Student: The target is a response regulator receiver domain-containing protein from Methylovirgula ligni: MTFKRLVPVILVVEDEALVRFAAVGMLEDAGFRMIEAANSDEALELLAADSDVQLLFTDVNTPGTINGFALARQVRDRWPQIGIMIASGKQVPQNEKLPAGYRFEQKPYSPAAIVRHARELTSGWRGPAPGTLHLAF

The starting binder is a nanobody: QVQLQESGGGLVQAGGSLRLSCAASGTGDIIPVMGWYRQAPGKEREFVATIWINGKTRYADSVKGRFTISRDNAKNTVYLQMNSLKPEDTAVYYCAVVVLGDLFNQYWGQGTQVTVSS

A model of the two together, with the target as the first chain:
Amino acid sequence: MTFKRLVPVILVVEDEALVRFAAVGMLEDAGFRMIEAANSDEALELLAADSDVQLLFTDVNTPGTINGFALARQVRDRWPQIGIMIASGKQVPQNEKLPAGYRFEQKPYSPAAIVRHARELTSGWRGPAPGTLHLAF
Amino acid sequence: QVQLQESGGGLVQAGGSLRLSCAASGTGDIIPVMGWYRQAPGKEREFVATIWINGKTRYADSVKGRFTISRDNAKNTVYLQMNSLKPEDTAVYYCAVVVLGDLFNQYWGQGTQVTVSS
Repeated sequence: MTFKRLVPVILVVEDEALVRFAAVGMLEDAGFRMIEAANSDEALELLAADSDVQLLFTDVNTPGTINGFALARQVRDRWPQIGIMIASGKQVPQNEKLPAGYRFEQKPYSPAAIVRHARELTSGWRGPAPGTLHLAF
Repeated sequence: QVQLQESGGGLVQAGGSLRLSCAASGTGDIIPVMGWYRQAPGKEREFVATIWINGKTRYADSVKGRFTISRDNAKNTVYLQMNSLKPEDTAVYYCAVVVLGDLFNQYWGQGTQVTVSS
């Protein structure tokens, strides 16, 4: 039983259409509502317009004015209630300063792991409460 | 390895129709997404259409209402029915897939030429 207001909303940021659509299909089948952006500029516009987003899912190499790390930092600063999941093909650099509440998914990764982590990052969401954010490492 | 075999390209007059096919083989994984891209001379490759394993479809605005994507899941084959073709549809058409075990990588076919004469 799912109410529309209770369905978690995930913004996926991915420039490659089929890859973005695969993420959308997988997460919709898991019960999430999906919003899409092809780059960081579109993502920021959508976030500014839509207060219902609960999780940002972006690739570290997201195109646009800023990359996926910089996008995640801006989202943390401007919308601290939004969980953040970043996909990466590399280990996170030791010297990278990361905002609290990031989760990193190292490629290649399983669909089941992505769905599980998205559920973890959205399961306790109650708006801008500090205790609803999940650190990923 | 995933292998993609396109067919169905050719020369057609404007207003005509073509049907492209692409069979995927060499993988035991489920293929949740299949689709088509195209690349015209001197241009970057662009998205055309995609279809999920459950039948949901999406199209680029430039082809909506003229092109129809479909798939046969038993054969791991995707089709593109192209109607009301225009000279600007002239391009090499590439099949592409995403497999379940590697959702953030896209596999490409070799391409098939479509030429639409005015």

Where do they meet?

Tutor: Mainly along a target helix bearing L18, V19, F21, A22 and M26, with E16, E36 and the K107 to P111 stretch nearby. Nanobody numbering is sequential. All structures and outcomes here are predictions, not measurements. Each step is compared with the reference, the best design so far.

Student: What happens with W to I at position 52 and D to I at position 102?

Tutor: The binder's W52, in CDR2, rests on target G25, while D102, in CDR3, has no steady contact. The pair is computed to be neutral. I52 meets F21 and I102 grazes the Y109 region, but binder L103 loses M26 and P111, so gains may offset losses.

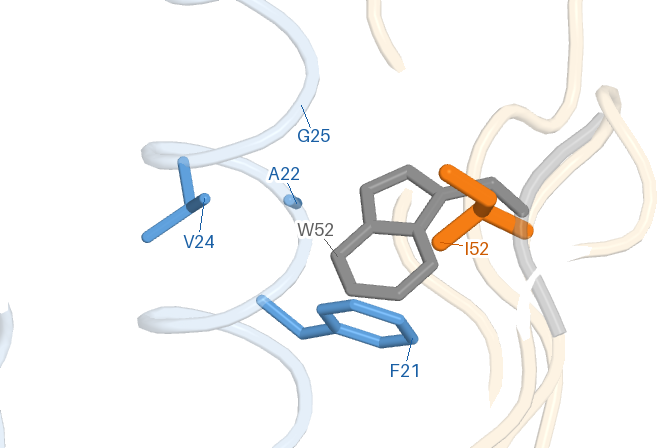
W to I at position 52 near target F21 and G25, with the old side chain gray, the new one orange and target residues blue. In every panel, a dashed line is a polar contact in that particular model; a bond that most other predictions lack is treated as absent in the text.

Student: And G to D at position 35?

Tutor: This CDR1 glycine only brushes target L18. The substitution is computed to be unfavorable. D35 presses on L18, and the binder's Y37 loses both its packing there and its hydrogen bond to E16. A carboxylate probably suits this crowded, greasy spot poorly.

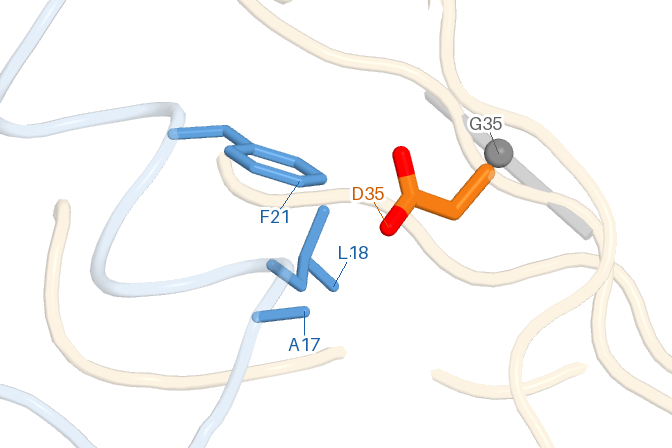
G to D at position 35, beside target A17, L18 and F21.

Student: What about L to I at position 103?

Tutor: L103 lies against target M26 and P111. The swap is computed to make little difference. Isoleucine keeps only M26, suggesting some latitude in shape here.

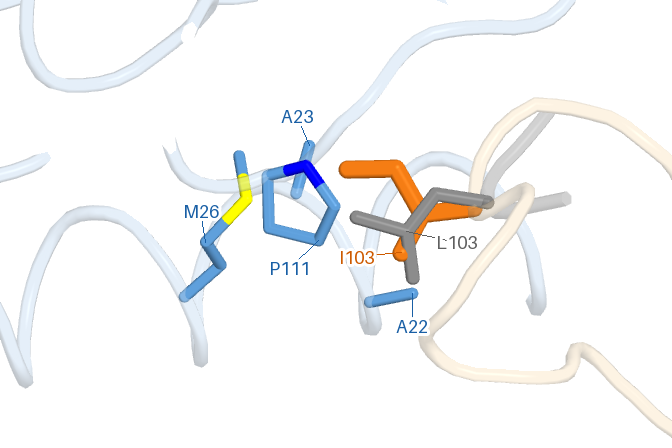
L to I at position 103, with target M26 and P111.

Student: How about W to F at position 52 with A to L at position 96?

Tutor: W52 covers target G25, and A96, at the base of CDR3, skims L18. Together they are computed to be strongly unfavorable. No reliable binding arrangement emerges, so contacts cannot explain the result or single out either substitution.

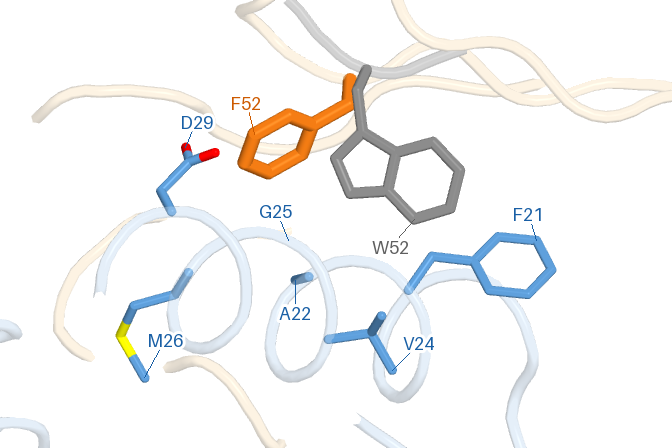
W to F at position 52, with target F21, A22 and G25.

Student: Next, T to V at position 50 and D to P at position 102?

Tutor: T50, in CDR2, touches target L18 and F21; D102 has no lasting partner. The effect is computed to be negligible. Valine keeps both contacts, and P102 meets P108 and forms a backbone hydrogen bond with Y109. Binder F47, L100 and L103 each give up some packing, perhaps cancelling the gain.

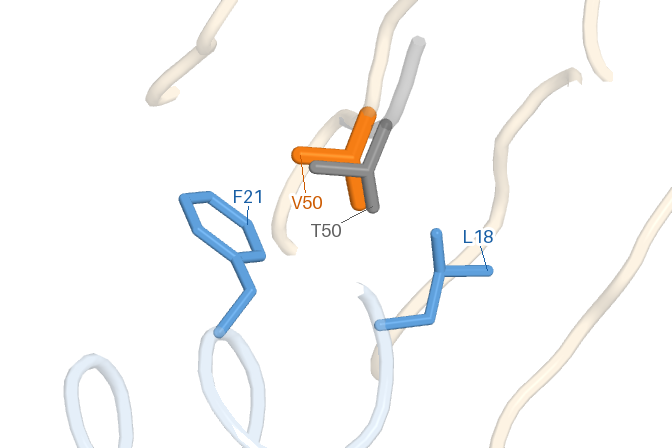
T to V at position 50, against target L18 and F21.

Student: What of L to Y at position 103?

Tutor: Against a leucine contacting target M26 and P111, this is computed to be about even. Tyrosine merely grazes K107, Y109 and P111, so the leucine's packing seems dispensable in this reference.

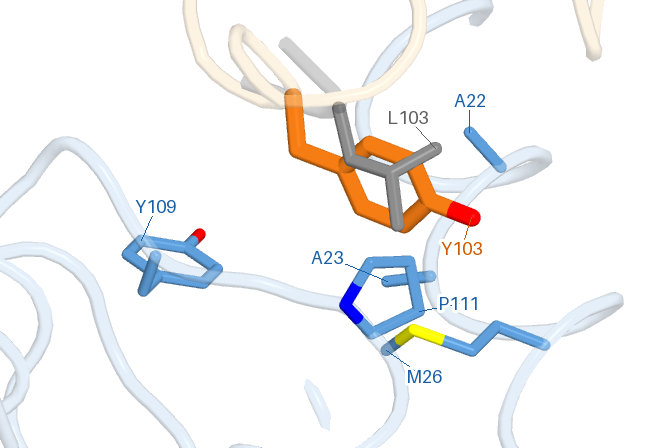
L to Y at position 103, near target M26, Y109 and P111.

Student: And P to Y at position 32?

Tutor: P32, in CDR1, makes no steady target contact. Tyrosine is computed to be favorable, giving a new reference. It lies against target A22 and M26 and hydrogen-bonds to the M26 backbone. Its long ring and hydroxyl likely reach helix surface that proline cannot.

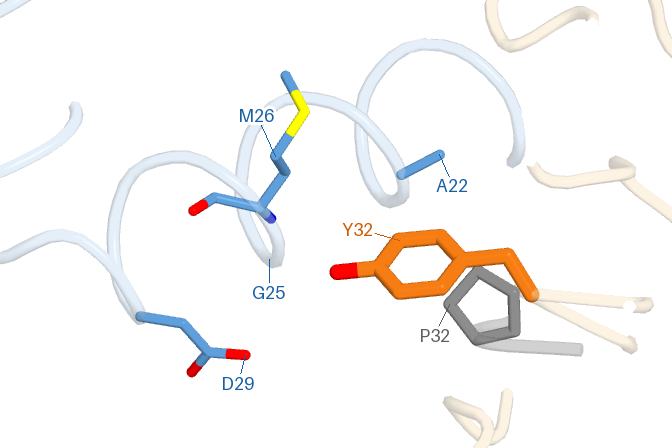
P to Y at position 32, with target A22, G25 and M26.

Student: What about K to P at position 56 with F to G at position 104?

Tutor: K56, in CDR2, forms a salt bridge with target E28; F104, in CDR3, nestles among V19, F57, A87 and Y109. The combination is computed to be favorable, and both carry forward. P56 has no stable contact, while G104 hydrogen-bonds to K107 through its backbone. Binder D102 gains P108, and W108 gains E16. Shedding the ring may let CDR3 settle closer, though neither substitution is isolated.

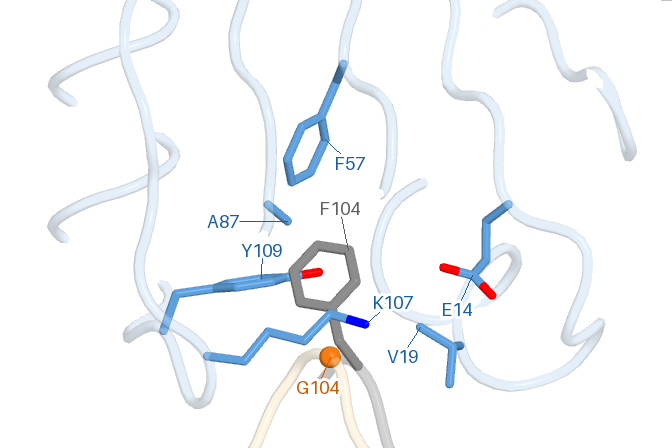
F to G at position 104, among target V19, F57, K107 and Y109.

Student: Then G to Q at position 101?

Tutor: This CDR3 glycine hardly reaches target P108. The substitution is computed to be neutral. Glutamine only skims Y109, S110 and P111, probably too lightly to matter.

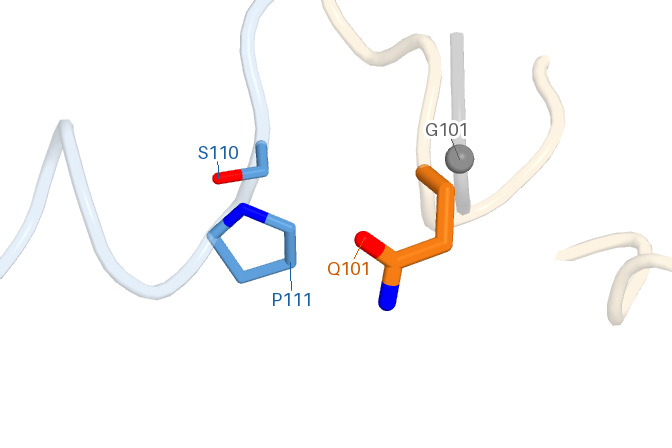
G to Q at position 101, near target S110 and P111.

Student: And L to W at position 100?

Tutor: L100, in CDR3, sits on target P111. Tryptophan is computed to leave things about level. It adds M26, but binder L103 loses its packing on Y109, so the extra bulk may just redistribute contact.

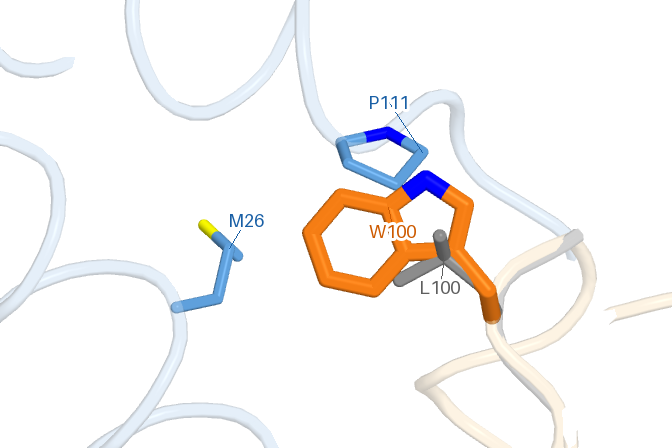
L to W at position 100, with target M26 and P111.

Student: How about L to K at position 100 and D to K at position 102?

Tutor: L100 leans on target P111, and D102 on P108. This pair is computed to be favorable and joins the reference. K100 keeps P111, presumably through its hydrocarbon stem, while K102 just brushes P108 and Y109. Binder Y32 trades A22 and its hydrogen bond for packing on M26 and P111, and V33 gains F21. That repacking may help, but neither lysine gains a salt bridge or can take sole credit.

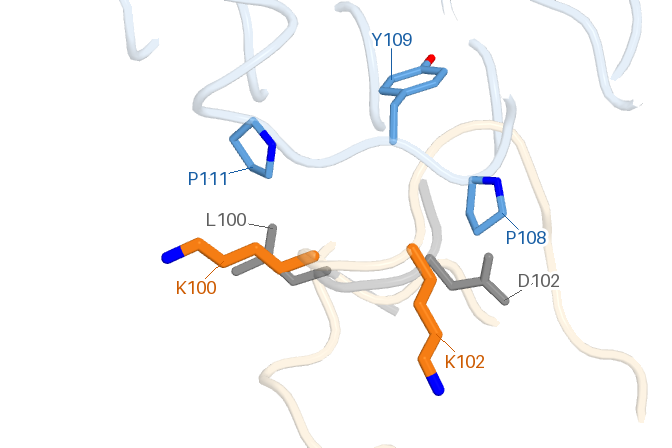
L to K at position 100 and D to K at position 102, with target P108, Y109 and P111.

Student: What follows from G to T at position 35 with K to D at position 100?

Tutor: G35 is in faint contact with target L18, and K100 rests on P111. The result is computed to be highly unfavorable. T35 grazes L18 and F21, D100 has no steady contact, and binder R45 loses its salt bridge to E16. Aspartate may be too short and polar for P111, or threonine may crowd the center.

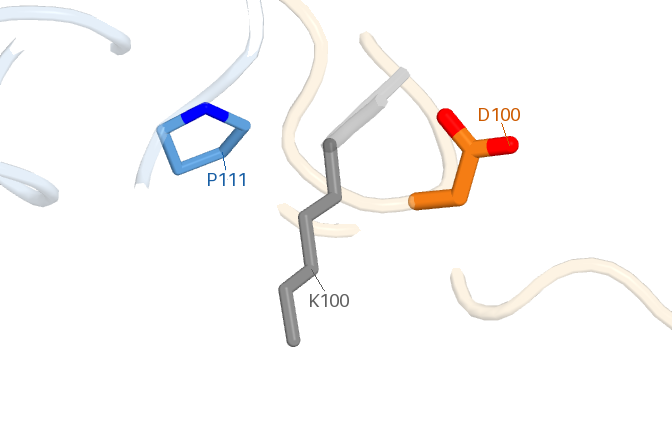
K to D at position 100, near target P111.

Student: And R to K at position 58 with V to K at position 97?

Tutor: R58, in CDR2, lies on target F21 and forms a salt bridge with E36, despite the like-charged R20 nearby. V97, in CDR3, skims L18. Jointly the substitutions are computed to be unfavorable. Both lysines keep those contacts, leaving the cause unclear, although the binder's R45 again loses E16.

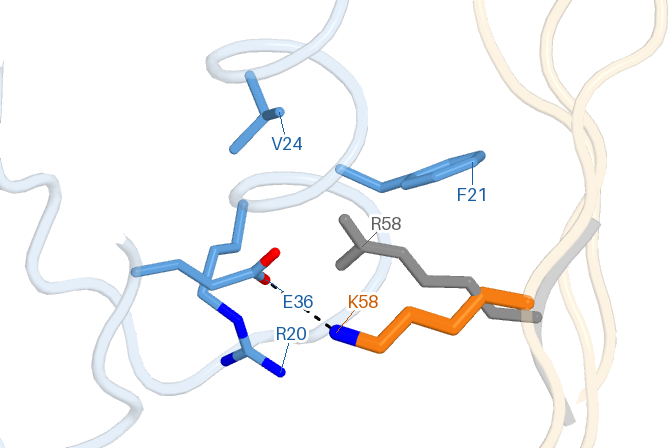
R to K at position 58, with target R20, F21 and E36.

Student: What about G to L at position 104?

Tutor: G104 has the backbone hydrogen bond to target K107. Leucine is computed to be very unfavorable. It contacts V19, K107 and Y109, but that bond disappears, as do binder L103's backbone bond with Y109 and R45's bridge to E16. A bulky side chain probably props the loop away from the target backbone.

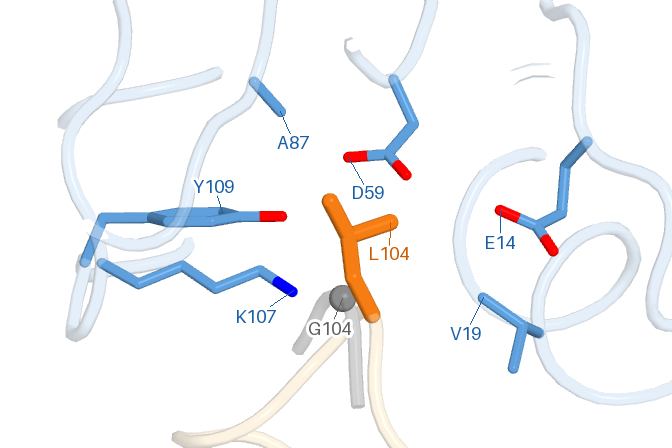
G to L at position 104, among target V19, K107 and Y109.

Student: And I to R at position 51 with G to I at position 104?

Tutor: I51, in CDR2, scarcely meets target F21, and G104 bonds to K107. These are computed to be strongly unfavorable, with no dependable docked structure. Bulk at 104 is a plausible cause, given the leucine result, but the arginine could contribute.

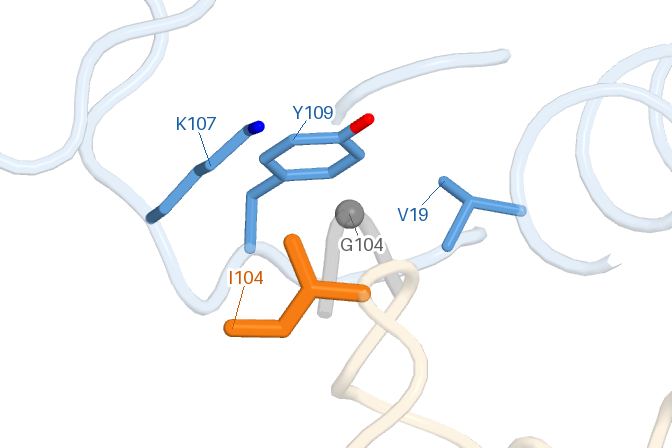
G to I at position 104, with target V19, K107 and Y109.

Student: How about G to K at position 101 and N to L at position 105?

Tutor: G101 brushes target Y109 and S110, while N105, also in CDR3, lies against K107. Little change is computed. K101 grazes Y109, and L105 keeps K107 and adds P108. Both positions appear tolerant.

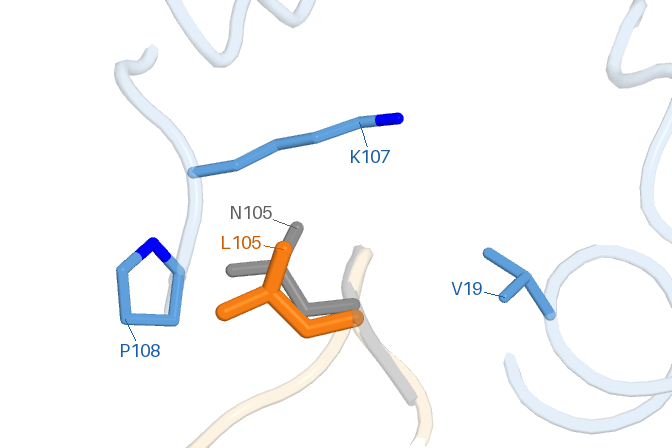
N to L at position 105, beside target K107 and P108.

Student: What does R to H at position 58 do?

Tutor: It replaces the arginine that spans target F21 and E36, and is computed to be unfavorable. Histidine barely reaches F21 and makes no salt bridge, likely because it is shorter and mostly uncharged.

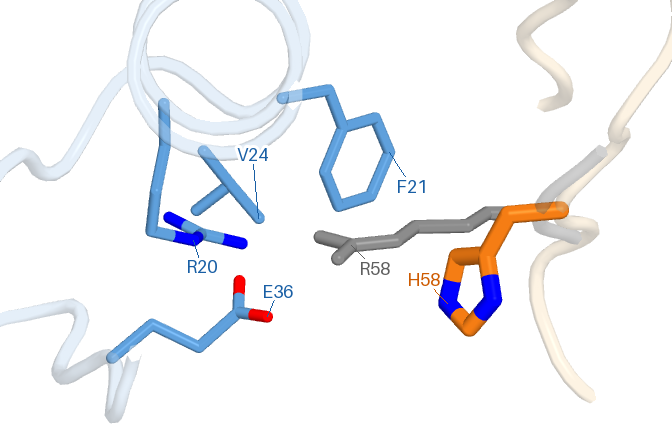
R to H at position 58, near target F21 and E36.

Student: And R to L at position 58 with Q to N at position 106?

Tutor: R58 holds target F21 and E36; Q106, in CDR3, hydrogen-bonds to E16 and touches V19. The pair is computed to be markedly unfavorable. N106 keeps both contacts and L58 keeps F21, but the E36 bridge goes, along with binder R45's bridge to E16. Those lost charge pairs may account for it.

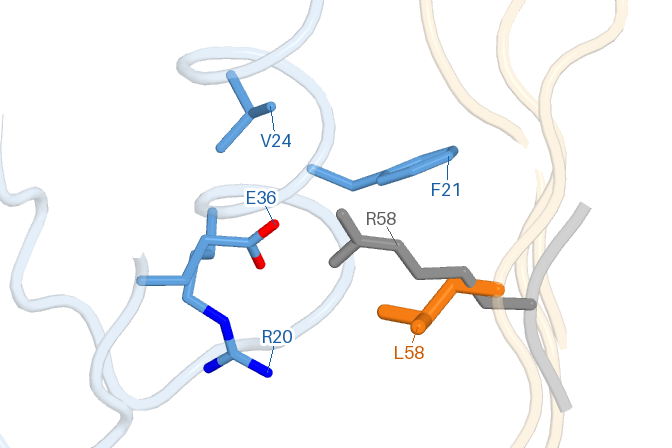
R to L at position 58, with target R20, F21 and E36.

Student: Which design is best overall?

Tutor: The reference carrying Y32, P56, K100, K102 and G104, computed to be far more favorable than the start, with a confidently modelled interface: QVQLQESGGGLVQAGGSLRLSCAASGTGDIIYVMGWYRQAPGKEREFVATIWINGPTRYADSVKGRFTISRDNAKNTVYLQMNSLKPEDTAVYYCAVVVKGKLGNQYWGQGTQVTVSS

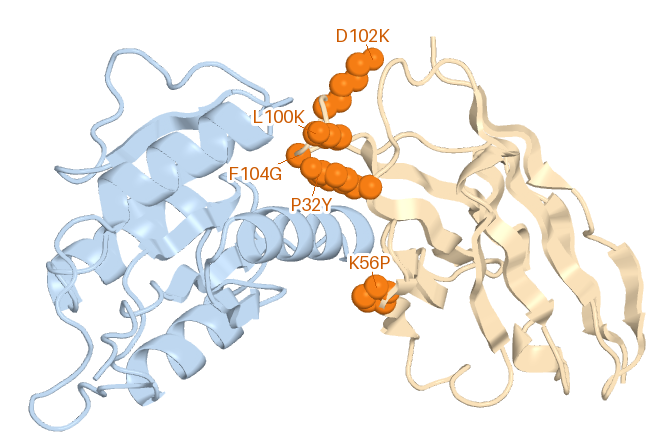
The whole final complex, target pale blue and binder pale orange, with side chains that differ from the start as orange spheres.

Student: So what does this target want from a binder?

Tutor: The predictions favor a largely nonpolar surface over target L18, F21 and A22, supplied by binder V33, Y37, F47, T50, W52 and V98, with tyrosine at 32 reaching M26. Around it, they favor polar partners for the target's glutamates: binder Y37, R45 and Q106 for E16, and arginine at 58 for E36.

In CDR3, they favor glycine at 104, allowing backbone bonds with target K107 and Y109, and a side chain at 100 long enough to meet P111. Lysines at 100 and 102 are favored as a pair, while 101, 103 and 105 tolerate variation. They argue against enlarging G35, adding bulk at 104 or replacing R58.